# Designing an antibody Fv against a DUF695 domain-containing protein

The target is a DUF695 domain-containing protein, or possibly one domain of it.

Target sequence: METSAKHFRFVNTKTDNVIYYYSVDYASSSENLKETLNAIKAQVATSNGLDINTLYWEEVREEEKNN

The binding site covers a polar loop and neighbouring strands, with helix and loop residues at its edges. The binder is an antibody Fv with a heavy chain (HC) and a light chain (LC).

Starting design: VH: EVQLVESGGGLVQPGGSLRLSCAASGFPVYKRIINWVRQAPGKGLEWVGEISPDEDDPTTHYAESVKGRFTISRDDSKNSLYLQMNSLKTEDTAVYYCARLGGFDYDPYGQPIPTKPWGQGTTVTVSS VL: DIVMTQTPLSLSVTPGQPASISCKSSQSLLDGQGISLLNWVLQKPGQSPQRLIYEASNRASGVPDRFSGSGSGTDFTLKISRVEAEDVGVYYCMQILDTLTFGQGTKLEIK

Predicted complex (target, then binder):
């Protein structure tokens, strides 16, 4: 059984700044991961005083050879 | 590399219509806010409008001077934006740019990608 | 609407001398993270705009270190420590906090 995590970054699309990272255990991921990520986006936007339409989340791949 | 290329400019009569294109490469257009900016001959830069990221329901905003006449749209399959300009006036004569506000992007591993946040522009002339 | 006011509107500088351009906004440009969302762009003659400074004080890639930006909130300054011939053009400040607004531009010429 594979047990890898998924990693996401939440980007301010006006500035290209990453303002939040979120990780989820792949083995424990829910069927509604997109809904969870969108809920986090709304929370992050509120916490930073940003319009929710300014943020975008995207998956980040794990760097295998960079340690 | 991240690039934006405008096209579709030309000569049009007052009251006419024209559609500009902005082709993006190096990033998906639905992931970033992209702006249209124009510059009338001998004048400064003027914001025209923006389209927000979202695959399904992007938000658009427009400068008051173009509201109701100009429409920004996006075709994700062609990785392109459009500026539909209707009811054109002589004061709409300008070089039109599409632009990202940020100057870098990230690959899937978090490495920065060089960007060119402004296109080269396309010229619209509205003249009788 | 956030109004951006630049001074001076034109500047004539002897090569090798410093130059300074002021930009003031009608509202604070601080975002929720305390970052001033103020950029400086240069439009060289016959070219499209190019980014010089982002977030008030960060130089864009490839911009010489003789360019520096400073300020926060509402008052911002672009400085060129030694003006060179290739620095001619029009300098704009622009805010990106709420939509996008430009200053009037400052034309820099060599004396």
């Amino acid at each position: 059984m594979e047990t890898s995590a998924k990693h996401f970054r939440f980007v301010n699309t006006k500035t290209d700044n990453v303002i939040y990272y979120y990780s989820v255990d792949y083995a424990s991921s829910s069927e509604n991961l997109k809904e969870t990520l969108n809920a986090i986006k709304a929370q992050v936007a509120t916490s930073n005083g940003l319009d929710i339409n300014t943020l975008y989340w995207e998956e980040v791949r794990e760097e295998e050879k960079n340690n | 590399e991240v690039q934006l290329v405008e096209s579709g400019g030309g000569l049009v009569q007052p009251g006419g219509s024209l559609r500009l294109s902005c082709a993006a490469s190096g990033f998906p257009v639905y992931k970033r806010i992209i702006n249209w900016v124009r510059q009338a001959p001998g004048k400064g830069l003027e914001w025209v409008g923006e389209i927000s990221p979202d695959e399904d329901d992007p938000t658009t905003h427009y400068a008051e001077s173009v509201k109701g006449r100009f429409t920004i749209s996006r075709d994700d399959s062609k990785n392109s934006l459009y500026l539909q300009m209707n009811s054109l006036k002589t004061e709409d004569t300008a070089v039109y740019y599409c632009a990202r506000l940020g100057g870098f992007d990230y690959d899937p591993y978090g490495q920065p990608i060089p960007t060119k946040p402004w296109g080269q522009g396309t010229t619209v002339t509205v003249s009788s | 609407d956030i109004v951006m006011t630049q001074t001076p509107l034109s500047l004539s500088v002897t090569p090798g001398q410093p130059a300074s351009i002021s930009c003031k906004s009608s509202q604070s440009l601080l975002d929720g993270q305390g970052i001033s969302l103020l950029n400086w762009v240069l439009q060289k003659p016959g070219q499209s705009p190019q980014r010089l400074i982002y977030e008030a004080s960060n130089r864009a890639s490839g911009v010489p270190d003789r360019f520096s930006g400073s300020g926060s909130g509402t008052d911002f300054t672009l400085k060129i420590s030694r003006v060179e011939a290739e620095d001619v053009g029009v300098y704009y400040c622009m805010q990106i906090l709420d939509t996008l607004t430009f200053g009037q531009g400052t034309k820099l010429e060599i004396k």

Numbering is sequential along each chain. Binder residues are marked HC or LC; unmarked residues are the target's. All structures and binding outcomes here are computed predictions, not measurements.

## The HC loops and the target's Thr13–Val18 loop

Problem: Does the HC p.Pro108Glu, p.Tyr109Trp mutant show enhanced predicted affinity over the starting design?

Solution: No, comparable, so the start remains the running best. Glutamate keeps proline's packing and backbone hydrogen bond with Arg61, suggesting that this contact tolerates different side chains. Tryptophan still rests against Arg61 and Glu63 but leaves Glu62.

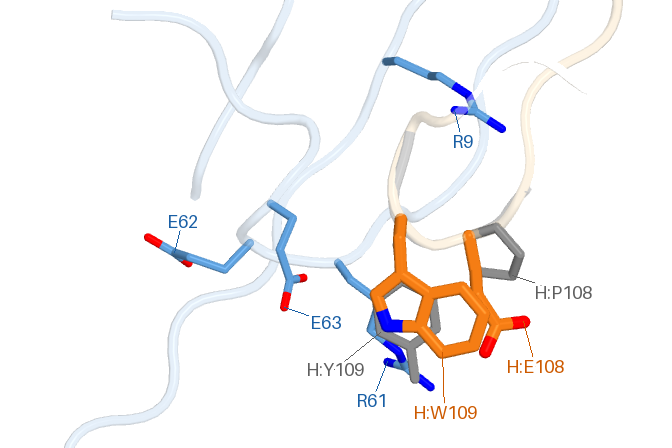
HC p.Pro108Glu and p.Tyr109Trp near Arg61, Glu62 and Glu63, with old side chains gray, new ones orange and target residues blue. In every panel, a dashed line is a polar contact in that particular model; the text counts only contacts that most of the models share.

Problem: Is the mutant with HC p.Tyr30Pro and p.Lys31Arg plus LC p.Gly32Asn and p.Thr99Pro predicted to bind more tightly or more loosely than the running best?

Solution: More loosely, so it is dropped. Beforehand, HC Tyr30 and HC Lys31 lie against Tyr56, the lysine pairs with Glu58, and LC Gly32 shares a backbone bond with Asn48. The mutant cannot be placed reliably, so the cause is unclear.

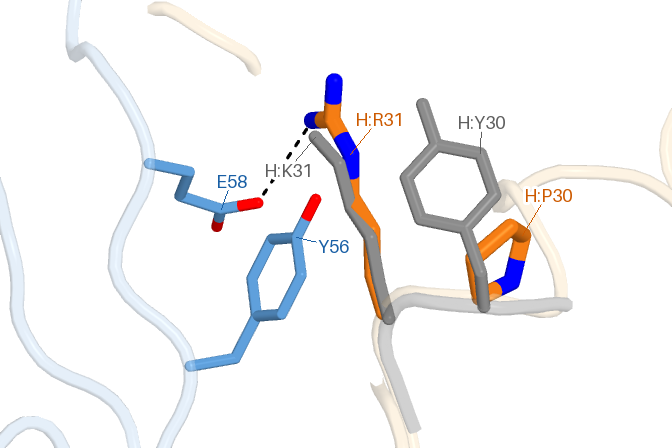
HC p.Tyr30Pro and p.Lys31Arg with Tyr56 and Glu58.

Problem: Relative to the running best, would HC p.Leu101Thr with p.Asp107Asn be expected to raise or lower binding?

Solution: Raise it, most likely, and both substitutions are carried forward. Leucine only grazes Lys14, whereas threonine hydrogen-bonds to its backbone, plausibly a better match for a polar loop. Asparagine gives up a backbone bond to Arg9, and HC Arg32 loses its salt bridge with Glu58. Neither substitution is tested alone.

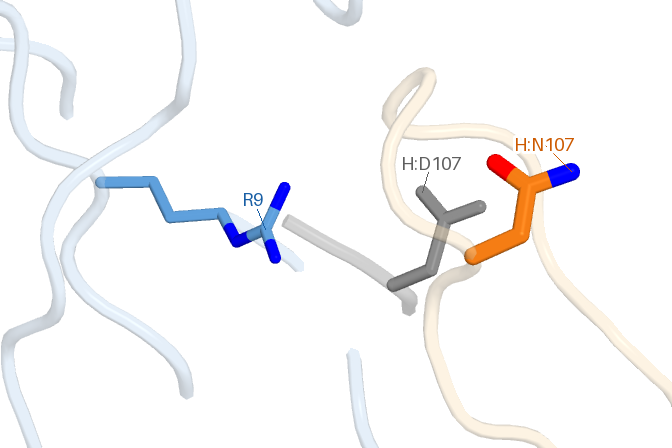
HC p.Asp107Asn beside Arg9.

Problem: Do HC p.Phe104Pro and p.Gln111Glu make this a weaker binder in the prediction?

Solution: Yes, far weaker; neither is kept. Phenylalanine lies against Asp16 and bonds to it through the backbone. Proline, which has no amide hydrogen to donate, hardly reaches it, and HC Tyr106 also loses contacts with Arg9 and Asp16. HC position 111 makes no lasting contact either way, though its new charge could matter.

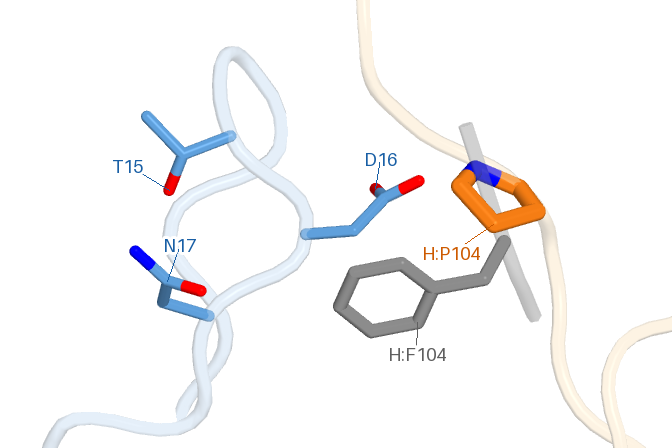
HC p.Phe104Pro beside Thr15, Asp16 and Asn17.

Problem: Does the HC p.Ile33Leu, p.Gly110Asn mutant show enhanced computed affinity over the running best?

Solution: Yes, enhanced, and it becomes the running best. Where glycine offers no side chain, asparagine hydrogen-bonds to Arg9 and Tyr21 and rests on Val60. Leucine keeps the backbone bond to Thr13 but sheds packing against Lys14 and Thr54. Elsewhere, HC Arg32 regains Glu58, HC Pro53 meets Thr54 and LC Asp31 meets Leu50. Either substitution may contribute.

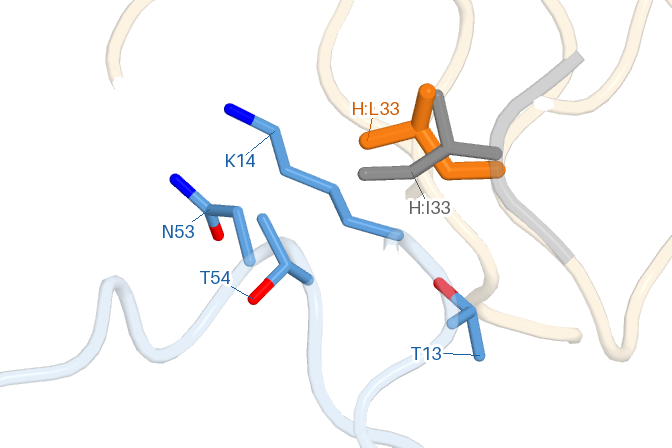
HC p.Ile33Leu among Thr13, Lys14, Asn53 and Thr54.

Problem: Is the HC p.Thr101Ile, LC p.Ile96Tyr mutant modelled as binding more tightly or more loosely than the running best?

Solution: More loosely, and it is set aside. Isoleucine branches like threonine but lacks its hydroxyl, and the bond to the Lys14 backbone disappears. Tyrosine adds packing against Lys14, apparently too little to compensate, while the salt bridge between HC Arg32 and Glu58 breaks.

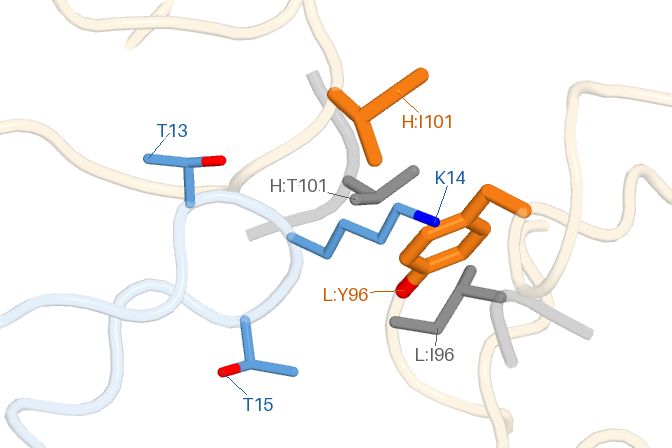
HC p.Thr101Ile and LC p.Ile96Tyr around Thr13, Lys14 and Thr15.

Problem: Would HC p.Thr101Pro with p.Asn110Gly be expected to raise or lower binding relative to the running best?

Solution: Lower it, most likely, so neither stays. Proline loses the bond to the Lys14 backbone, and glycine loses those to Arg9 and Tyr21. Removing polar anchors at both places probably explains the decline.

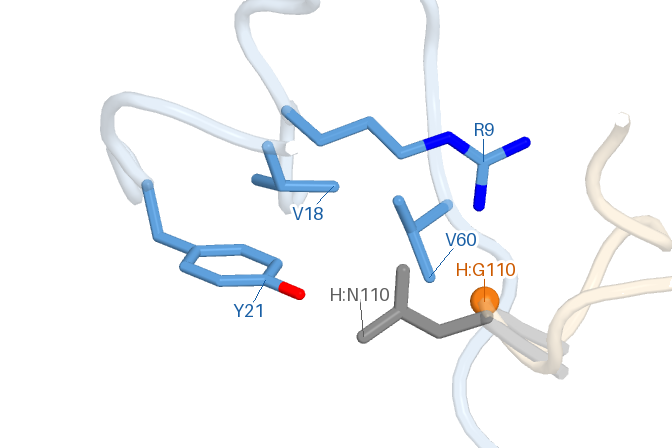
HC p.Asn110Gly near Arg9, Val18, Tyr21 and Val60.

## HC CDR2 and its surroundings

Problem: Are HC p.Asp56Tyr and p.Gly103Tyr predicted to make this a weaker binder?

Solution: No, binding is about unchanged, and the running best stands. HC position 56 gives up its salt bridge with Lys34, which may therefore be dispensable. HC position 103 still bonds to Asp16 through its backbone despite the added ring.

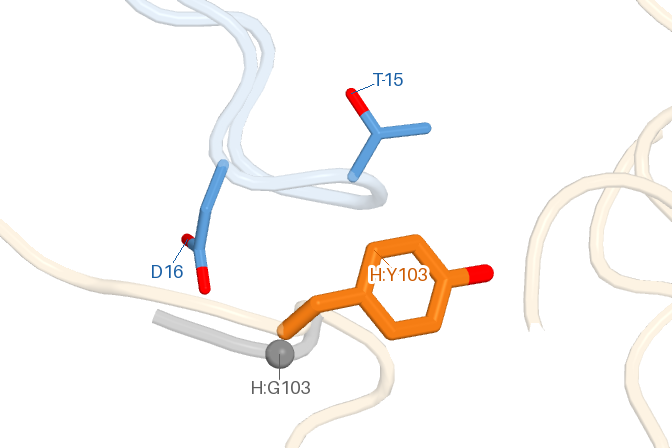
HC p.Gly103Tyr beside Thr15 and Asp16.

Problem: Does the HC p.Ser52Val, p.Glu55Ser mutant show enhanced predicted affinity over the running best?

Solution: No, comparable; it is not retained. The new serine bonds to Asn38 and lies against Trp57, where glutamate only brushes Tyr56. However, valine draws away from Asn53, and HC Tyr30 leaves Tyr56. The gains and losses seem to cancel.

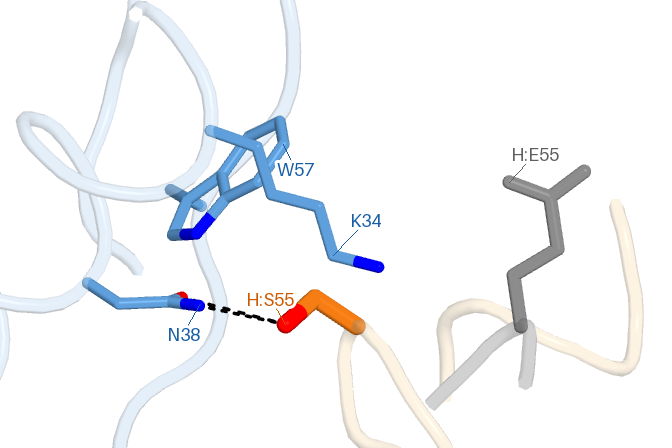
HC p.Glu55Ser near Lys34, Asn38 and Trp57, with the old binder laid onto the new pose.

## HC CDR1 and CDR3 around Thr13 and Lys14

Problem: Is the mutant combining HC p.Lys31Arg, p.Thr101Pro, p.Gly103Ser and p.Asn110Gly predicted to bind more tightly or more loosely than the running best?

Solution: Much more loosely, so it is discarded. Arginine preserves the contacts with Tyr56 and Glu58, and serine the backbone bond to Asp16. The likelier causes are the bonds lost from HC Thr101 to Lys14 and from HC Asn110 to Arg9 and Tyr21. LC Ile96 also loses its bond to Lys14.

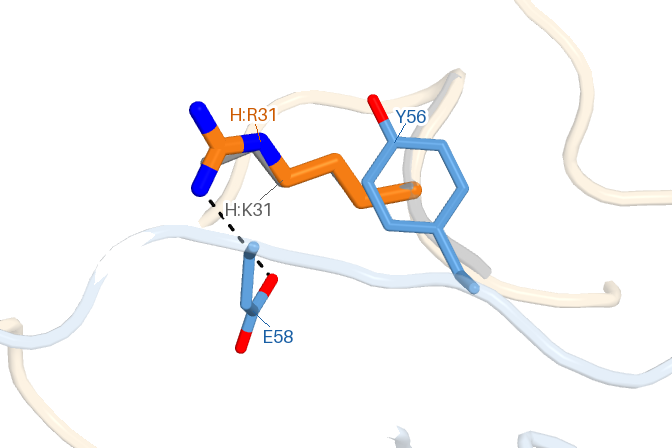
HC p.Lys31Arg beside Tyr56 and Glu58.

Problem: Relative to the running best, would HC p.Leu33Ser, p.Thr59Asn, p.Tyr109Phe and p.Gln111Val be expected to raise or lower binding?

Solution: Lower it, most likely; none is kept. Serine bonds to Thr13, phenylalanine spreads across Arg61 to Glu63, and the other two positions remain largely out of contact. The cost may be indirect, since HC Pro53 leaves Thr54, LC Asp31 leaves Leu50 and LC Ile96 loses its Lys14 bond.

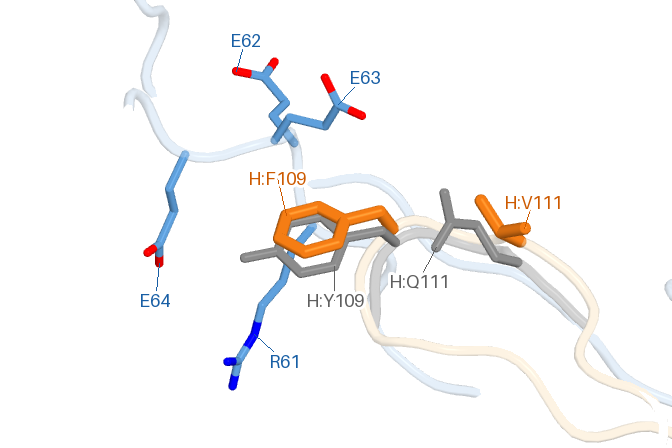
HC p.Tyr109Phe and p.Gln111Val along Arg61 to Glu64.

Problem: Do HC p.Leu33Lys and p.Tyr109Gly make this a weaker binder in the model?

Solution: Yes, far weaker, and both are dropped. In the running best, HC Leu33 bonds to Thr13 through its backbone and HC Tyr109 rests on Glu63. Positive charge near Lys14 and a missing aromatic ring could both hurt, but no dependable bound arrangement emerges to support either idea.

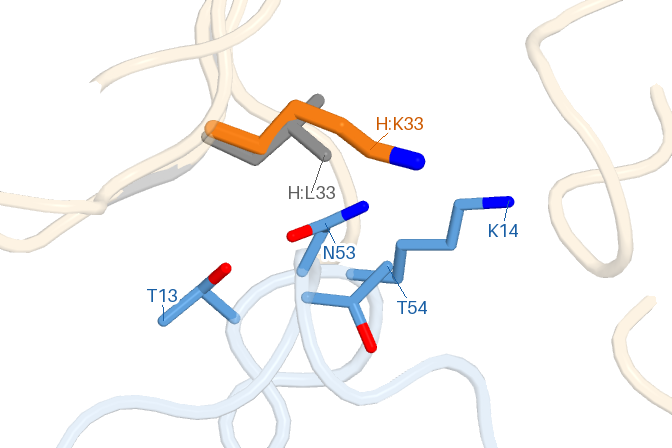
HC p.Leu33Lys near Thr13, Lys14 and Thr54, with the mutant laid onto the earlier design's pose.

Problem: Does the mutant with HC p.Thr101Glu, p.Phe104Arg and p.Tyr106Lys plus LC p.Leu97Gln show enhanced computed affinity?

Solution: No, diminished, leaving the running best in place. Glutamate loses threonine's bond to Lys14, and lysine abandons tyrosine's contacts with Arg9, Asp16 and Val18. Arginine adds bonds to Thr15 and Asn17, seemingly not enough to compensate. Glutamine retains the backbone bond to Lys14.

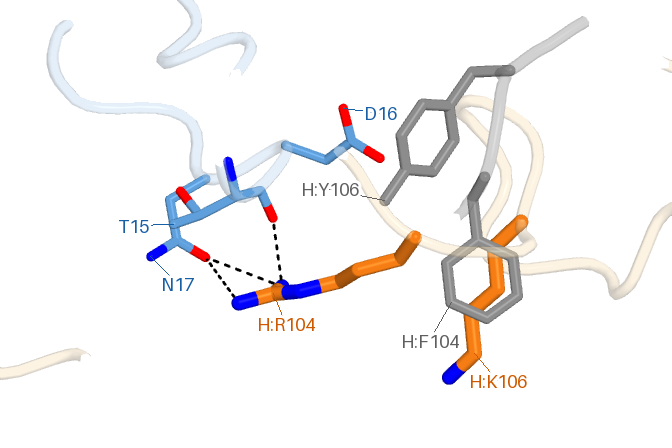
HC p.Phe104Arg and p.Tyr106Lys with Thr15, Asp16 and Asn17, the old binder laid onto the new pose.

Problem: Is the HC p.Leu33Ile, p.Thr101Leu mutant expected to bind more tightly or more loosely than the running best?

Solution: More loosely, so neither reversion stays. Both starting residues press against Lys14, but the hydrogen bonds to Thr13 and the Lys14 backbone vanish. This suggests that the loop rewards hydrogen bonding more than extra hydrocarbon contact.

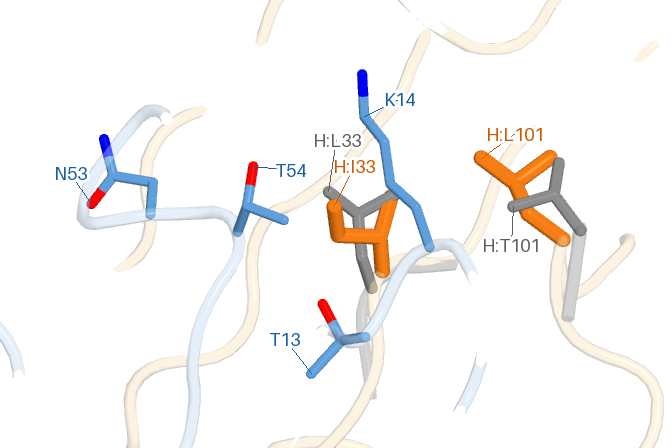
HC p.Leu33Ile and p.Thr101Leu near Thr13, Lys14 and Thr54.

Problem: Would HC p.Leu33Trp with p.Thr101Ala be expected to raise or lower binding against the running best?

Solution: Lower it, most likely, and the pair is dropped. Alanine cannot supply threonine's hydroxyl to Lys14. Tryptophan engages Thr13 and Lys14, but its bulk may disturb the neighbours, as HC Pro53 lifts off Thr54 and Tyr56.

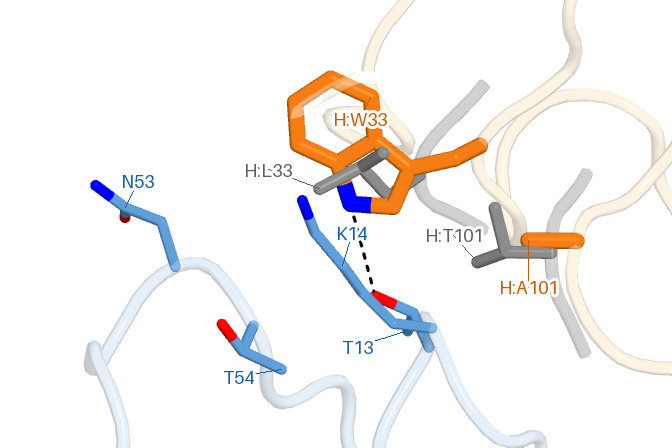
HC p.Leu33Trp and p.Thr101Ala near Thr13, Lys14 and Thr54.

## HC CDR3 beside Arg9 and Arg61–Glu63

Problem: Are HC p.Asp56Ser and p.Asn107Leu predicted to weaken the binder?

Solution: No, binding is about the same, so the running best remains. The Lys34 salt bridge again goes without evident cost. Leucine gains a bond to Arg9 through its backbone, while HC Asn110 slips off Val60.

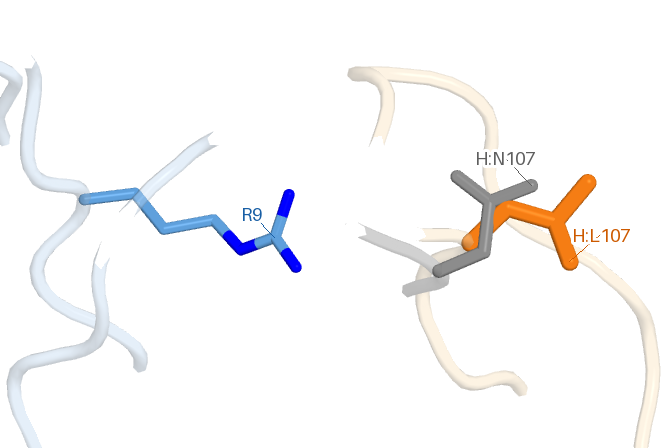
HC p.Asn107Leu beside Arg9.

Problem: Does the mutant with HC p.Ser52Thr, p.Pro108Val and p.Gln111Lys plus LC p.Leu97Tyr show enhanced predicted affinity over the running best?

Solution: Yes, enhanced, and all four are carried forward. Lysine turns an idle position into a salt bridge with Glu63, complementing this acidic stretch. Valine trades proline's packing for a backbone-to-backbone bond with Arg61. Threonine stays against Asn53, while tyrosine loses leucine's backbone bond to Lys14. The credit cannot be divided among them.

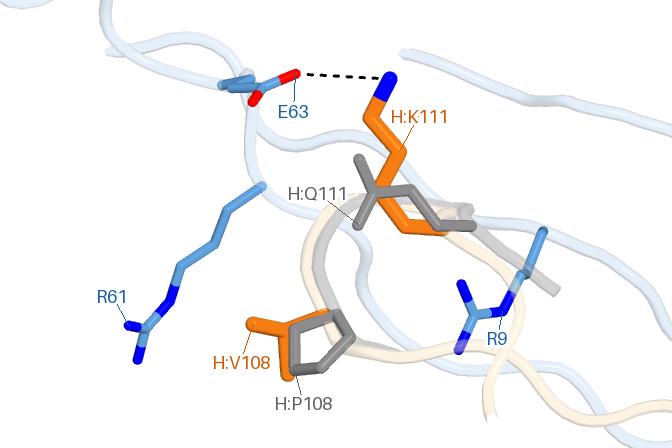
HC p.Pro108Val and p.Gln111Lys with Arg9, Arg61 and Glu63.

Problem: Is the mutant with HC p.Leu33Asp, p.Val108Leu and p.Tyr109Phe plus LC p.Ile96Leu modelled as binding more tightly or more loosely than the running best?

Solution: Much more loosely; it is not kept. HC positions 108 and 109 hold their contacts along Arg61 to Glu63, which points to the other substitutions. Aspartate loses the Thr13 backbone bond and the Thr54 packing, though it touches Thr13 and Lys14. LC Leu96 stays against Lys14 but no longer bonds to it.

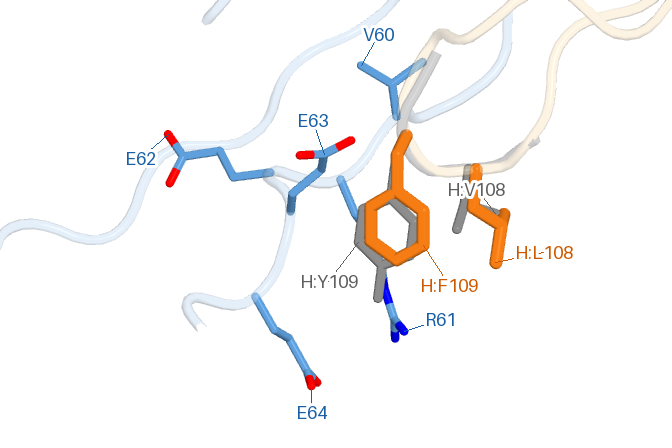
HC p.Val108Leu and p.Tyr109Phe along Val60 to Glu64.

## The whole interface

The best design overall carries HC p.Ile33Leu, p.Ser52Thr, p.Leu101Thr, p.Asp107Asn, p.Pro108Val, p.Gly110Asn and p.Gln111Lys, plus LC p.Leu97Tyr. It is predicted to bind far better than the start, with moderate confidence in the modelled interface.

Final design: VH: EVQLVESGGGLVQPGGSLRLSCAASGFPVYKRLINWVRQAPGKGLEWVGEITPDEDDPTTHYAESVKGRFTISRDDSKNSLYLQMNSLKTEDTAVYYCARTGGFDYNVYNKPIPTKPWGQGTTVTVSS VL: DIVMTQTPLSLSVTPGQPASISCKSSQSLLDGQGISLLNWVLQKPGQSPQRLIYEASNRASGVPDRFSGSGSGTDFTLKISRVEAEDVGVYYCMQIYDTLTFGQGTKLEIK

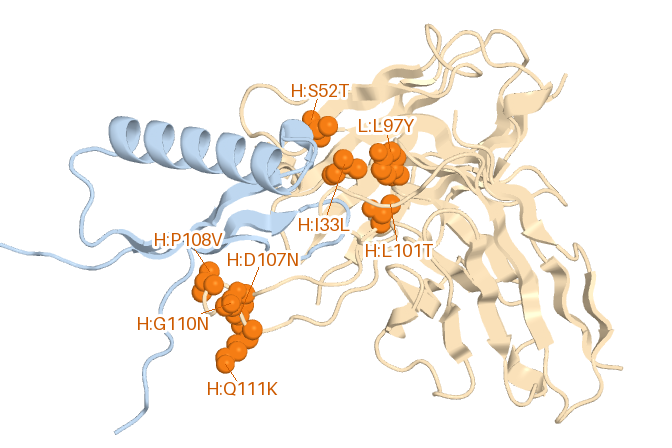
The final complex, target pale blue and binder pale orange, with side chains that differ from the start as orange spheres.

The predictions favor a binder that hydrogen-bonds along the target's Thr13–Val18 loop. HC Thr101 offers a small hydroxyl side chain to the Lys14 backbone, the backbone of HC residues 102 to 104 holds Lys14 and Asp16, and HC Arg100 supplies a positive partner for Asp16. Leucine is preferred at HC position 33, beside Thr13 and Thr54.

Around that loop, they favor an amide at HC position 110 for Arg9 and Tyr21, positive charge at HC positions 31 and 111 for Glu58 and Glu63, and aromatic rings at HC positions 104, 106 and 109. HC positions 56 and 108 appear more tolerant.

They disfavor replacing HC Thr101 or HC Asn110, putting charge at HC position 33, and placing proline at HC position 104. Because every mutant combines substitutions, each of these preferences remains an inference.